What does a binder do with an arginine that stands on an exposed strand, its charge surrounded by mostly greasy neighbours? That is the puzzle posed by our target, a PqqD family protein from the Terrabacteria group, whose sequence may be one domain of a larger protein.

Target sequence: MKIKEGFLLRKMDGMGVVAPVGKASERFNGMATLNETGILLWETMQRETSRQGLIQALLAAYEVSEERAAQDVDAFLHKAREAGLVEE

The arginine is R10. Around it on the strands lie L8, K11, M12, M15, V17, A19 and P20, with D13 in a nearby turn. Beyond them a loop, F28 to M31, offers backbone groups that can hydrogen-bond, and M31 adds a greasy side chain of its own. So the surface asks for oil in some places and for polar or charged partners in others.

The binder is a small helical protein, and it begins as our current lead.

Starting binder: MKLSKKEIIKLILRYNNKQFQLLQKELEGFDEEERREIIEAFLDALFESLRIFQEMYRRMMEREEENQ

Here is the predicted structure of the unmutated complex.
Amino acid sequence: MKIKEGFLLRKMDGMGVVAPVGKASERFNGMATLNETGILLWETMQRETSRQGLIQALLAAYEVSEERAAQDVDAFLHKAREAGLVEE
Amino acid sequence: MKLSKKEIIKLILRYNNKQFQLLQKELEGFDEEERREIIEAFLDALFESLRIFQEMYRRMMEREEENQ
């Protein structure tokens, strides 16, 4: 799974904004915000990855339990799938 | 009473999102490279204004501490 093509990310101090460009503008209206973990997951999902791959990315970057990392990944994926952003 | 830093940033992002949506409608006549450049400029300007706001807010809080 990965994020669909056609978004720009800008980030500052643990905050990110993603905006649709190109063809993505036809399906997505407006911008979305990302927190620090959301930025990492978004960037990791710019290439094909898995749920476990996303969990490992959080564990490598932060001192968190695997359980907490899994919760954060599942919450992010839930939101991303609801918004139609994920290519399975 | 006073909005927190976090609440003001949320307002700035919300109003800029409305402006972004209006801008998107006006970009239909541009090609993909032109749209990308315009959107990049919009995002760069937004983030510059957020940086300026955060610095101004920090200075305001320091002045209030000094005057107590």
């Amino acid at each position: 799974m990965k994020i669909k093509e056609g978004f720009l990310l800008r980030k500052m101090d643990g905050m990110g904004v993603v905006a649709p460009v190109g063809k993505a503008s036809e399906r997505f209206n407006g911008m979305a915000t990302l927190n620090e973990t959301g930025i990492l997951l978004w960037e990791t999902m710019q290439r094909e990855t898995s749920r476990q791959g996303l969990i490992q990315a959080l564990l490598a970057a932060y001192e968190v339990s695997e359980e907490r990392a899994a919760q954060d990944v599942d919450a992010f994926l839930h939101k991303a799938r609801e918004a139609g952003l994920v290519e399975e | 009473m006073k909005l927190s830093k976090k609440e003001i940033i949320k307002l700035i992002l919300r109003y800029n999102n409305k402006q972004f949506q209006l801008l998107q409608k006006e970009l239909e006549g541009f090609d993909e490279e032109e749209r990308r450049e315009i959107i990049e400029a919009f995002l760069d300007a937004l983030f510059e204004s957020l940086r300026i706001f955060q610095e101004m807010y920090r200075r305001m809080m320091e002045r209030e501490e000094e005057n107590q």

Two of its helices face the target. On helix 1, F20 rests against A19, P20, G30 and M31, while N17 and Q24 hydrogen-bond to the loop's backbone. On helix 2, L43 covers L8, R10 and A19, D44 forms a salt bridge with R10, and F47 spreads over R10, K11, M12, M15 and V17. Everything here, the structures and the verdicts on binding alike, is computed; nothing has been measured.

Suppose we enlarge one aromatic, trim another and put a proline into helix 2: what becomes of F20W/F47L/L50P? The mutant is predicted to be severely damaging, and the current lead stays. In the lead, the binder's F20 and F47 cover the two greasy patches just described, and L50 lightly meets M12 and M15. For the mutant, no trustworthy placement on the target emerges, so there are no new contacts to read. Proline disrupts helices, which may be reason enough, but the three substitutions cannot be separated.

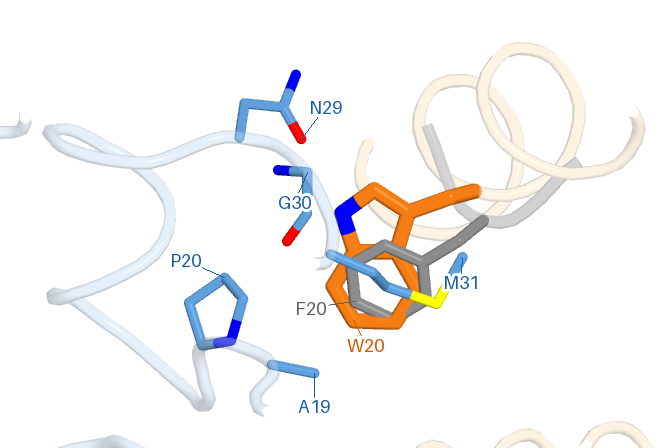
Close-up of F20W, with the old side chain in gray, the new one in orange and target residues A19, P20, N29, G30 and M31 in blue. In every panel, a dashed line is a polar contact in that particular model; the text follows the consensus of the predictions, so the two can differ.

What if F20 shrinks to a serine while L43, its greasy partner on helix 2, gains a ring and a hydroxyl, giving F20S/L43Y? This too is predicted to be severely damaging, so the lead is unchanged. F20 fills the space by A19, P20, G30 and M31, and L43 lies on L8, R10 and A19. Again the modelled complex is too uncertain to show what replaces them. Serine is small and polar, so it probably cannot cover that greasy patch, though the tyrosine may share the blame.

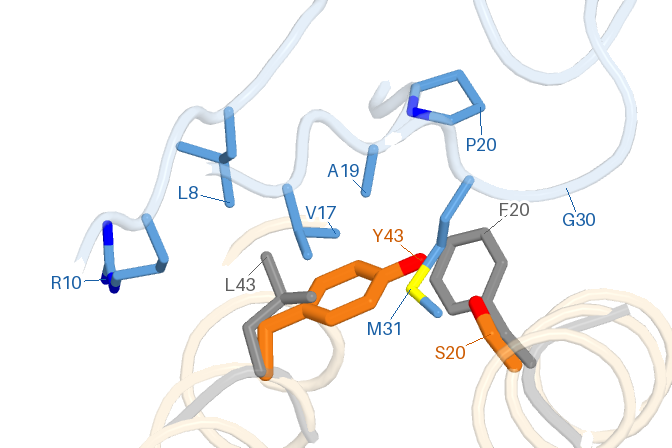
Close-up of F20S and L43Y, laid onto the earlier design's pose, with target residues L8, R10, V17, A19, P20, G30 and M31.

Now let tryptophan return at position 20 in different company: how does F20W/R35L fare? It is predicted to be severely damaging, and the lead holds its place. R35, on helix 2, only grazes the target's G22, whereas F20 is well buried against A19, P20, G30 and M31. No reliable pose is found for the mutant. Tryptophan is bulkier than phenylalanine and may not fit here, but each time we have met it, it has had companions.

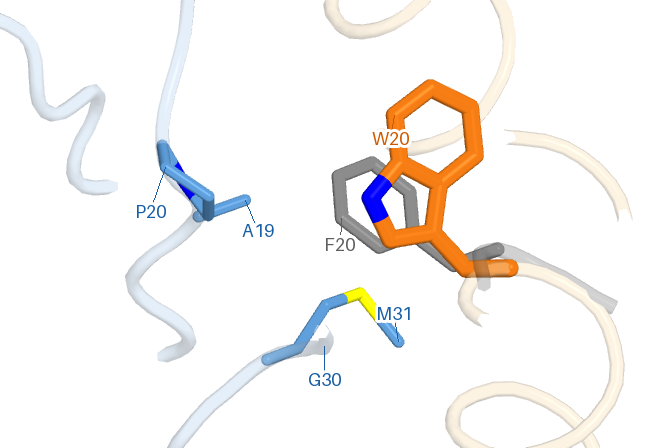
Close-up of F20W beside target residues A19, P20, G30 and M31.

Keep F20, then, and ask about two polar residues at the rim: what does N16A/R35Q do? The pair is predicted to be advantageous, and this mutant becomes the current lead. On helix 1, A16 touches M31 as lightly as N16 did. On helix 2, Q35 now hydrogen-bonds to the backbone of G22, which R35 merely brushed. Q24 also gains packing on N29 and I39 on L8, while N17 loses its packing on M31. The new hydrogen bond is a plausible source of the gain, though the alanine came with it.

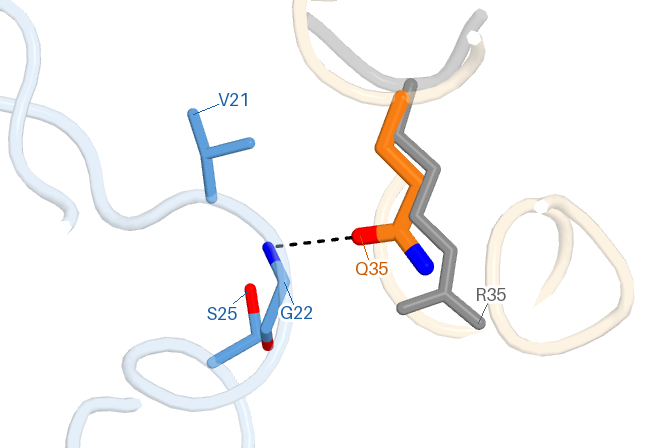
Close-up of R35Q with target residues V21, G22 and S25.

Can a charge on helix 1 and a slimmer side chain on helix 2 go further, as Q21K/I39V? Yes: the mutant is predicted to be advantageous and takes over as the current lead. K21 still lies along N29 and G30, as Q21 did, and V39 still packs on L8 and V21, as I39 did. Elsewhere N17 regains its packing on M31, and Q24 adds a hydrogen bond to S25. Perhaps that extra polar contact helps, but neither substitution can claim the credit alone.

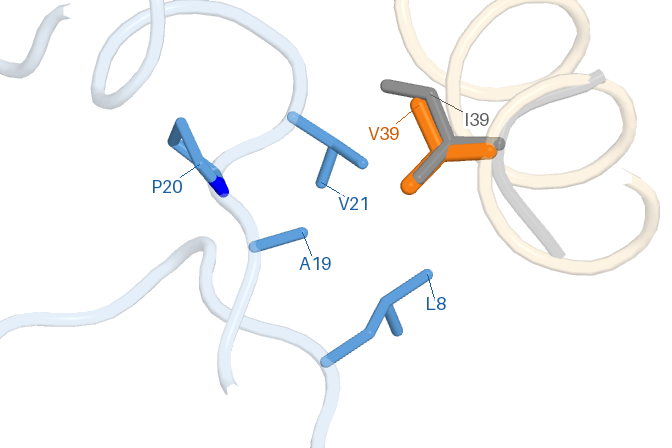
Close-up of I39V with target residues L8, A19, P20 and V21.

Near the far end of helix 2, the binder's Q54 lightly touches M12 and D13. What happens when it becomes a lysine and the loop residue K2 becomes greasy, as K2I/Q54K? The mutant is predicted to be tolerated, no better and no worse, so it is not carried forward. K54 packs on M12 and forms a salt bridge with D13, opposite charges meeting as one would hope. Position 2 has no steady contact before or after, and N17 loses its packing on M31, which may offset the gain.

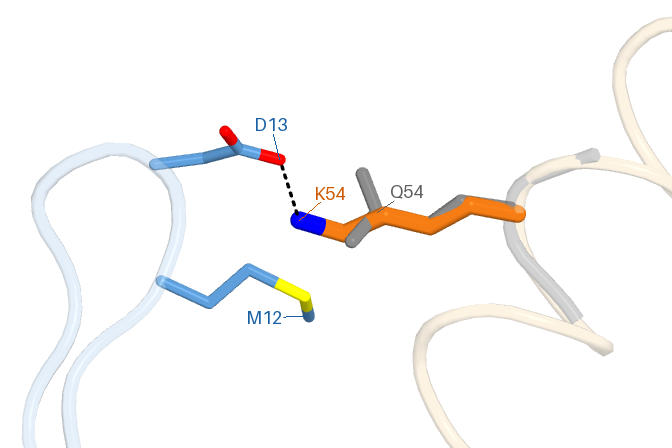
Close-up of Q54K with target residues M12 and D13.

What if helix 1 changes in three places at once, I9Y/A16V/K21H? This is predicted to be severely damaging, and the lead stays. Yet the contacts look healthy. Y9 packs on M15, which I9 barely reached; V16 grazes M31 just as A16 did; H21 keeps K21's place against N29 and G30. Nothing in this list accounts for so large a loss, and the three substitutions cannot be told apart.

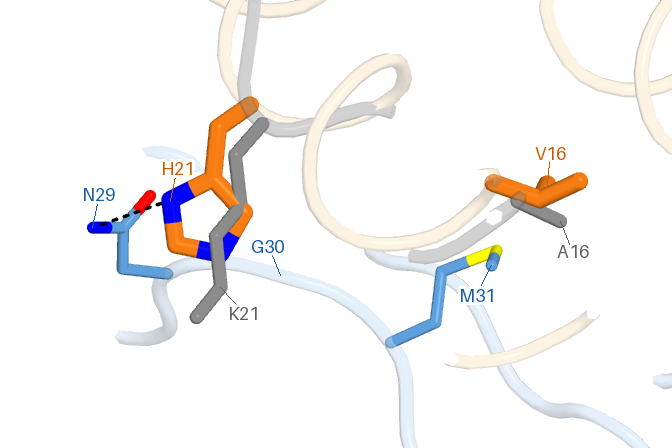
Close-up of A16V and K21H with target residues N29, G30 and M31.

Q24 is the binder's most versatile polar residue, bonding to S25 and to the backbone of F28 and G30 while resting on N29. Can an aromatic ring stand in for it, as I9T/Q24F? The mutant is predicted to be severely damaging, and it is set aside. F24 packs on S25 and N29, but every one of the hydrogen bonds is gone. Phenylalanine's side chain cannot form them, which probably matters in this polar corner. T9 still only skims M15, though its part in the loss is unknown.

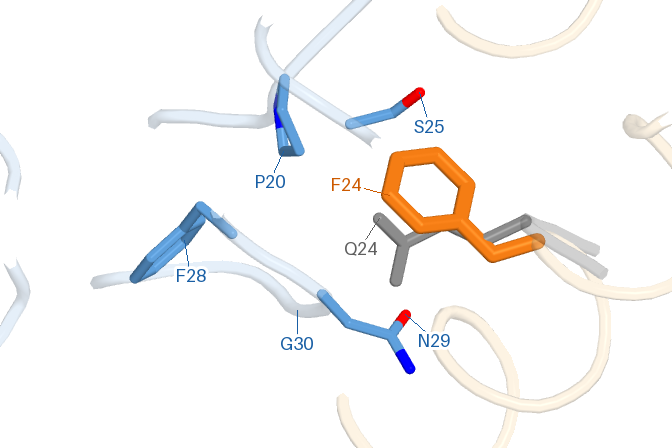
Close-up of Q24F with target residues P20, S25, F28, N29 and G30.

How much of F47's broad ring does the strand need? Try K18E/F47I. This mutant is predicted to be tolerated, so the current lead remains. I47 keeps R10 and M12 but gives up K11, M15 and V17, while R51 nearby picks up packing on M12. Position 18 has no steady contact with the target in either form. Isoleucine is still greasy, which may be why the smaller footprint costs so little.

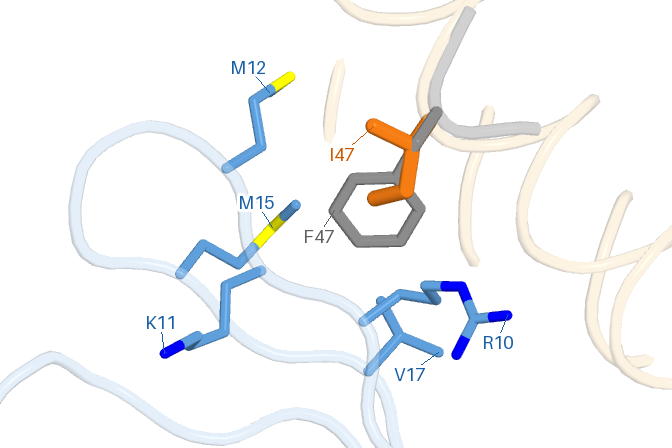
Close-up of F47I with target residues R10, K11, M12, M15 and V17.

What of F42, the helix 2 ring that leans on M31, if it turns into a lysine while I9 is trimmed, as I9V/F42K? The pair is predicted to be tolerated, and the lead is kept. K42 has no steady contact with the target, and L50 also lets go of M12; V9 brushes M15 much as I9 did. Losing these contacts without an evident penalty suggests that F42's hold on M31 is not essential, unless the valine is quietly compensating.

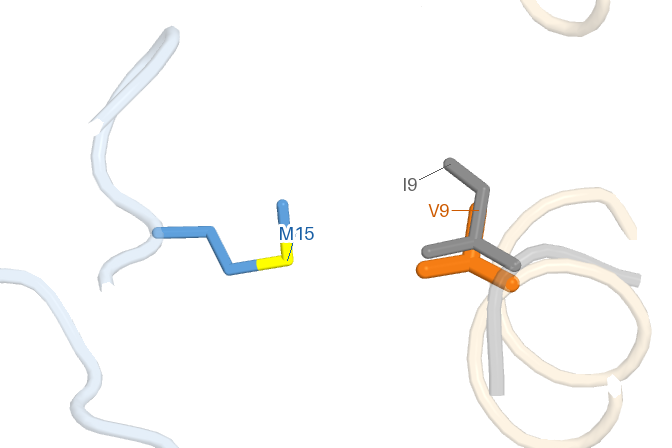
Close-up of I9V with target residue M15.

Then how far can position 47 shrink? Consider K21R/F47A/R51D, which takes it down to a single methyl group. The mutant is predicted to be tolerated, and again the lead does not move. A47 reaches only M12, but L43 adds packing on V17 and L46 on M12. R21 keeps N29 and loses G30, while D51 drops R51's light touch on M12. The greasy neighbours may be making up for some of the lost ring.

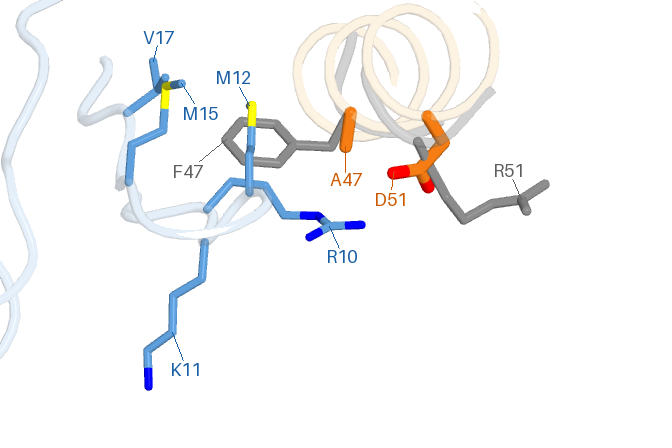
Close-up of F47A and R51D with target residues R10, K11, M12, M15 and V17.

Lysine at 54 comes round again, this time with two aromatic residues that have no steady target contact also turned into lysines: what does Y15K/F30K/Q54K do? It is predicted to be advantageous and becomes the current lead. K54 packs on M12 and pairs with D13, as before, and N17 again loses its packing on M31 but keeps its hydrogen bond there. K15, on helix 1, and K30, in the loop between the helices, still have no steady contact. The interface therefore does not explain why this set gains where K2I/Q54K did not.

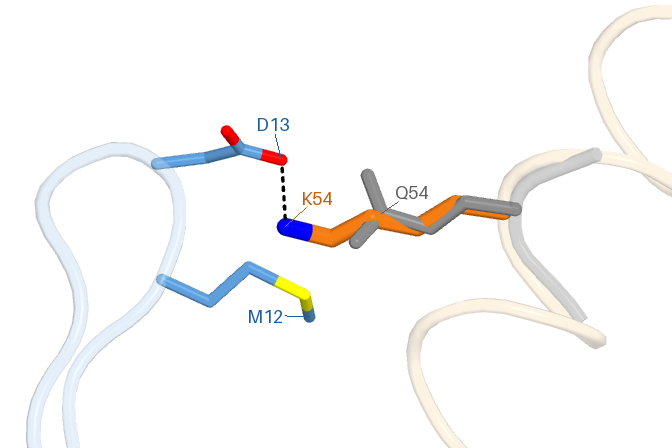
Close-up of Q54K with target residues M12 and D13.

Helix 2 next swaps a negative charge for a positive one and a greasy residue for a polar one: how does E40K/L43Q do? The mutant is predicted to be damaging, so the lead survives. K40 barely touches L8, on which E40 packed. Q43 gains hydrogen bonds to the backbone of L8 and V17 and stays on R10, but leaves A19. E32, Q35 and R36 shift onto V21, and K54 loses its packing on M12. Glutamine is a poorer match than leucine for a greasy surface, a likely but unproven cause.

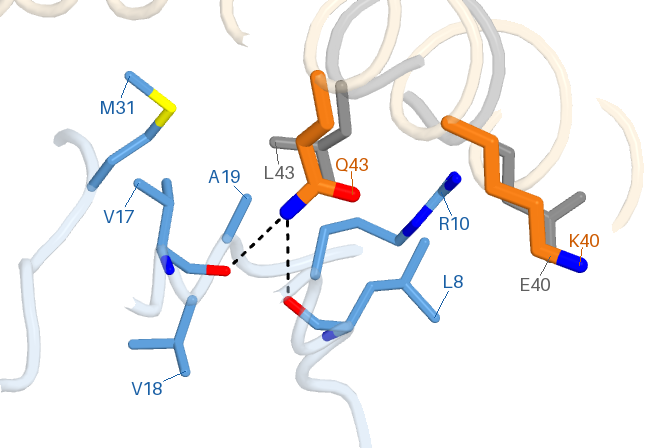
Close-up of E40K and L43Q with target residues L8, R10, V17, V18, A19 and M31.

Would a flexible, greasy methionine serve at 47 if N17 also became a histidine, as N17H/F47M? This is predicted to be damaging, and the lead stands. H17 keeps the hydrogen bond to the backbone of M31 and packs on G30 and M31. M47 holds R10 and V17 but leaves K11, M12 and M15, while L13 gains T33. The lost coverage is not a sure explanation, since isoleucine and alanine at 47 give up contacts too and are tolerated in their own mutants.

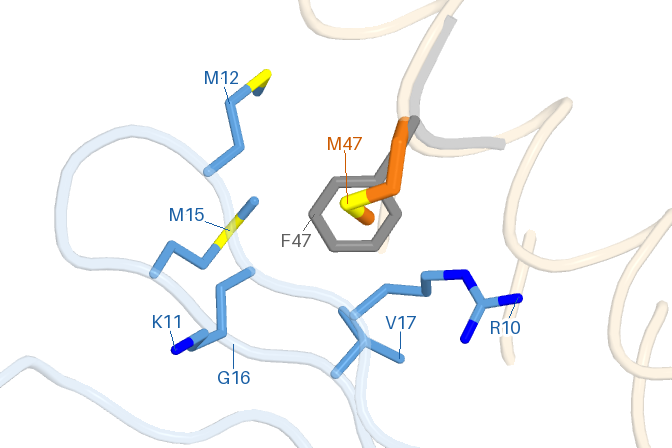
Close-up of F47M with target residues R10, K11, M12, M15, G16 and V17.

Does position 39 welcome its isoleucine back, with a larger ring at 46, as V39I/L46F? The mutant is predicted to be damaging, and the lead is retained. I39 packs on L8 and V21 exactly as V39 does. F46 loses L46's faint touch on M31, Q24 loses its hydrogen bond to S25, and L13 gains T33. That missing bond may contribute, but the contacts give no firm answer.

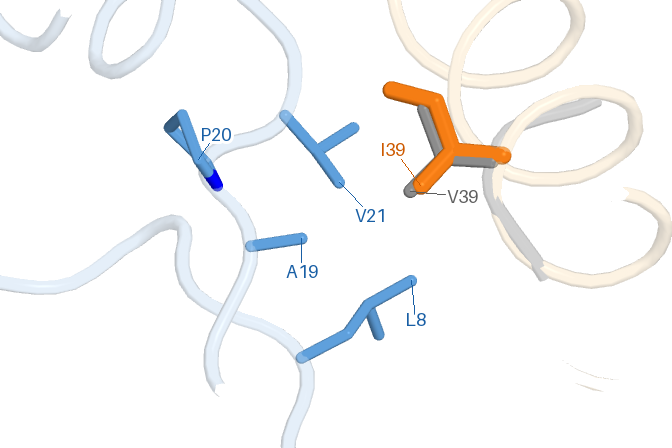
Close-up of V39I with target residues L8, A19, P20 and V21.

Last, we return to F20 and to the arginine we began with: what follows from one added hydroxyl and one longer acid, F20Y/D44E? The pair is predicted to be tolerated, so the lead is not replaced. Y20 keeps all of F20's packing and adds a hydrogen bond to the backbone of P20. E44 barely touches R10, where D44 forms a salt bridge. The new bond may balance the weakened one.

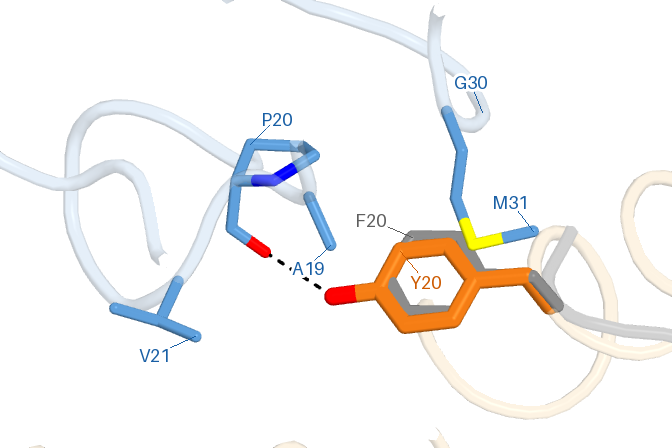
Close-up of F20Y with target residues A19, P20, V21, G30 and M31.

The overall best is therefore the Y15K/F30K/Q54K mutant, which also carries N16A, R35Q, Q21K and I39V. Its predicted advantage over the starting binder is large.

Final binder: MKLSKKEIIKLILRKANKQFKLLQKELEGKDEEEQREIVEAFLDALFESLRIFKEMYRRMMEREEENQ

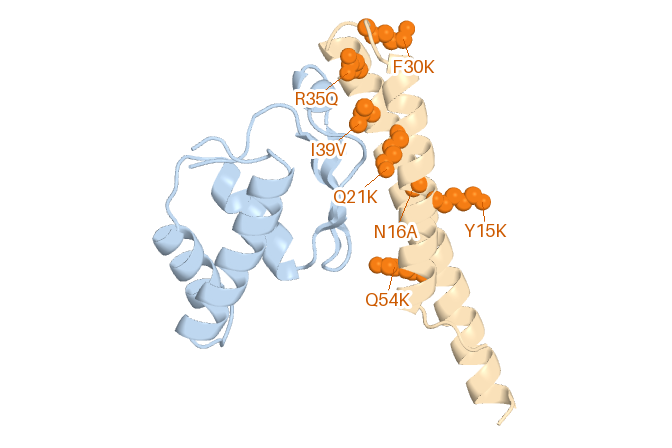
The whole final complex, target in pale blue and binder in pale orange, with the side chains that differ from the start as orange spheres.

What, then, does this target want from a binder? On helix 1, the predictions favor a ring at 20 to cover A19, P20, G30 and M31: phenylalanine serves, tyrosine is tolerated, and tryptophan and serine appear only in severely damaging mutants. They favor a polar side chain at 24, where glutamine bonds to S25 and the loop backbone, and a long, positively charged one at 21. At 17, asparagine holds the backbone of M31.

On helix 2, they favor leucine at 43 against R10 and A19, valine at 39 against L8 and V21, glutamine at 35 for the backbone of G22, and lysine at 54 for M12 and D13. Aspartate at 44 answers R10's charge, although glutamate is tolerated alongside F20Y. Positions 42 and 47 look more forgiving: phenylalanine is kept at both, yet lysine at 42 and isoleucine or alanine at 47 are tolerated.

The things to avoid are a greasy ring at 24, a small polar residue at 20, and proline within helix 2. Each warning rests on substitutions made together, so it remains a leaning and not a rule. Good contacts alone are no guarantee either, as I9Y/A16V/K21H shows.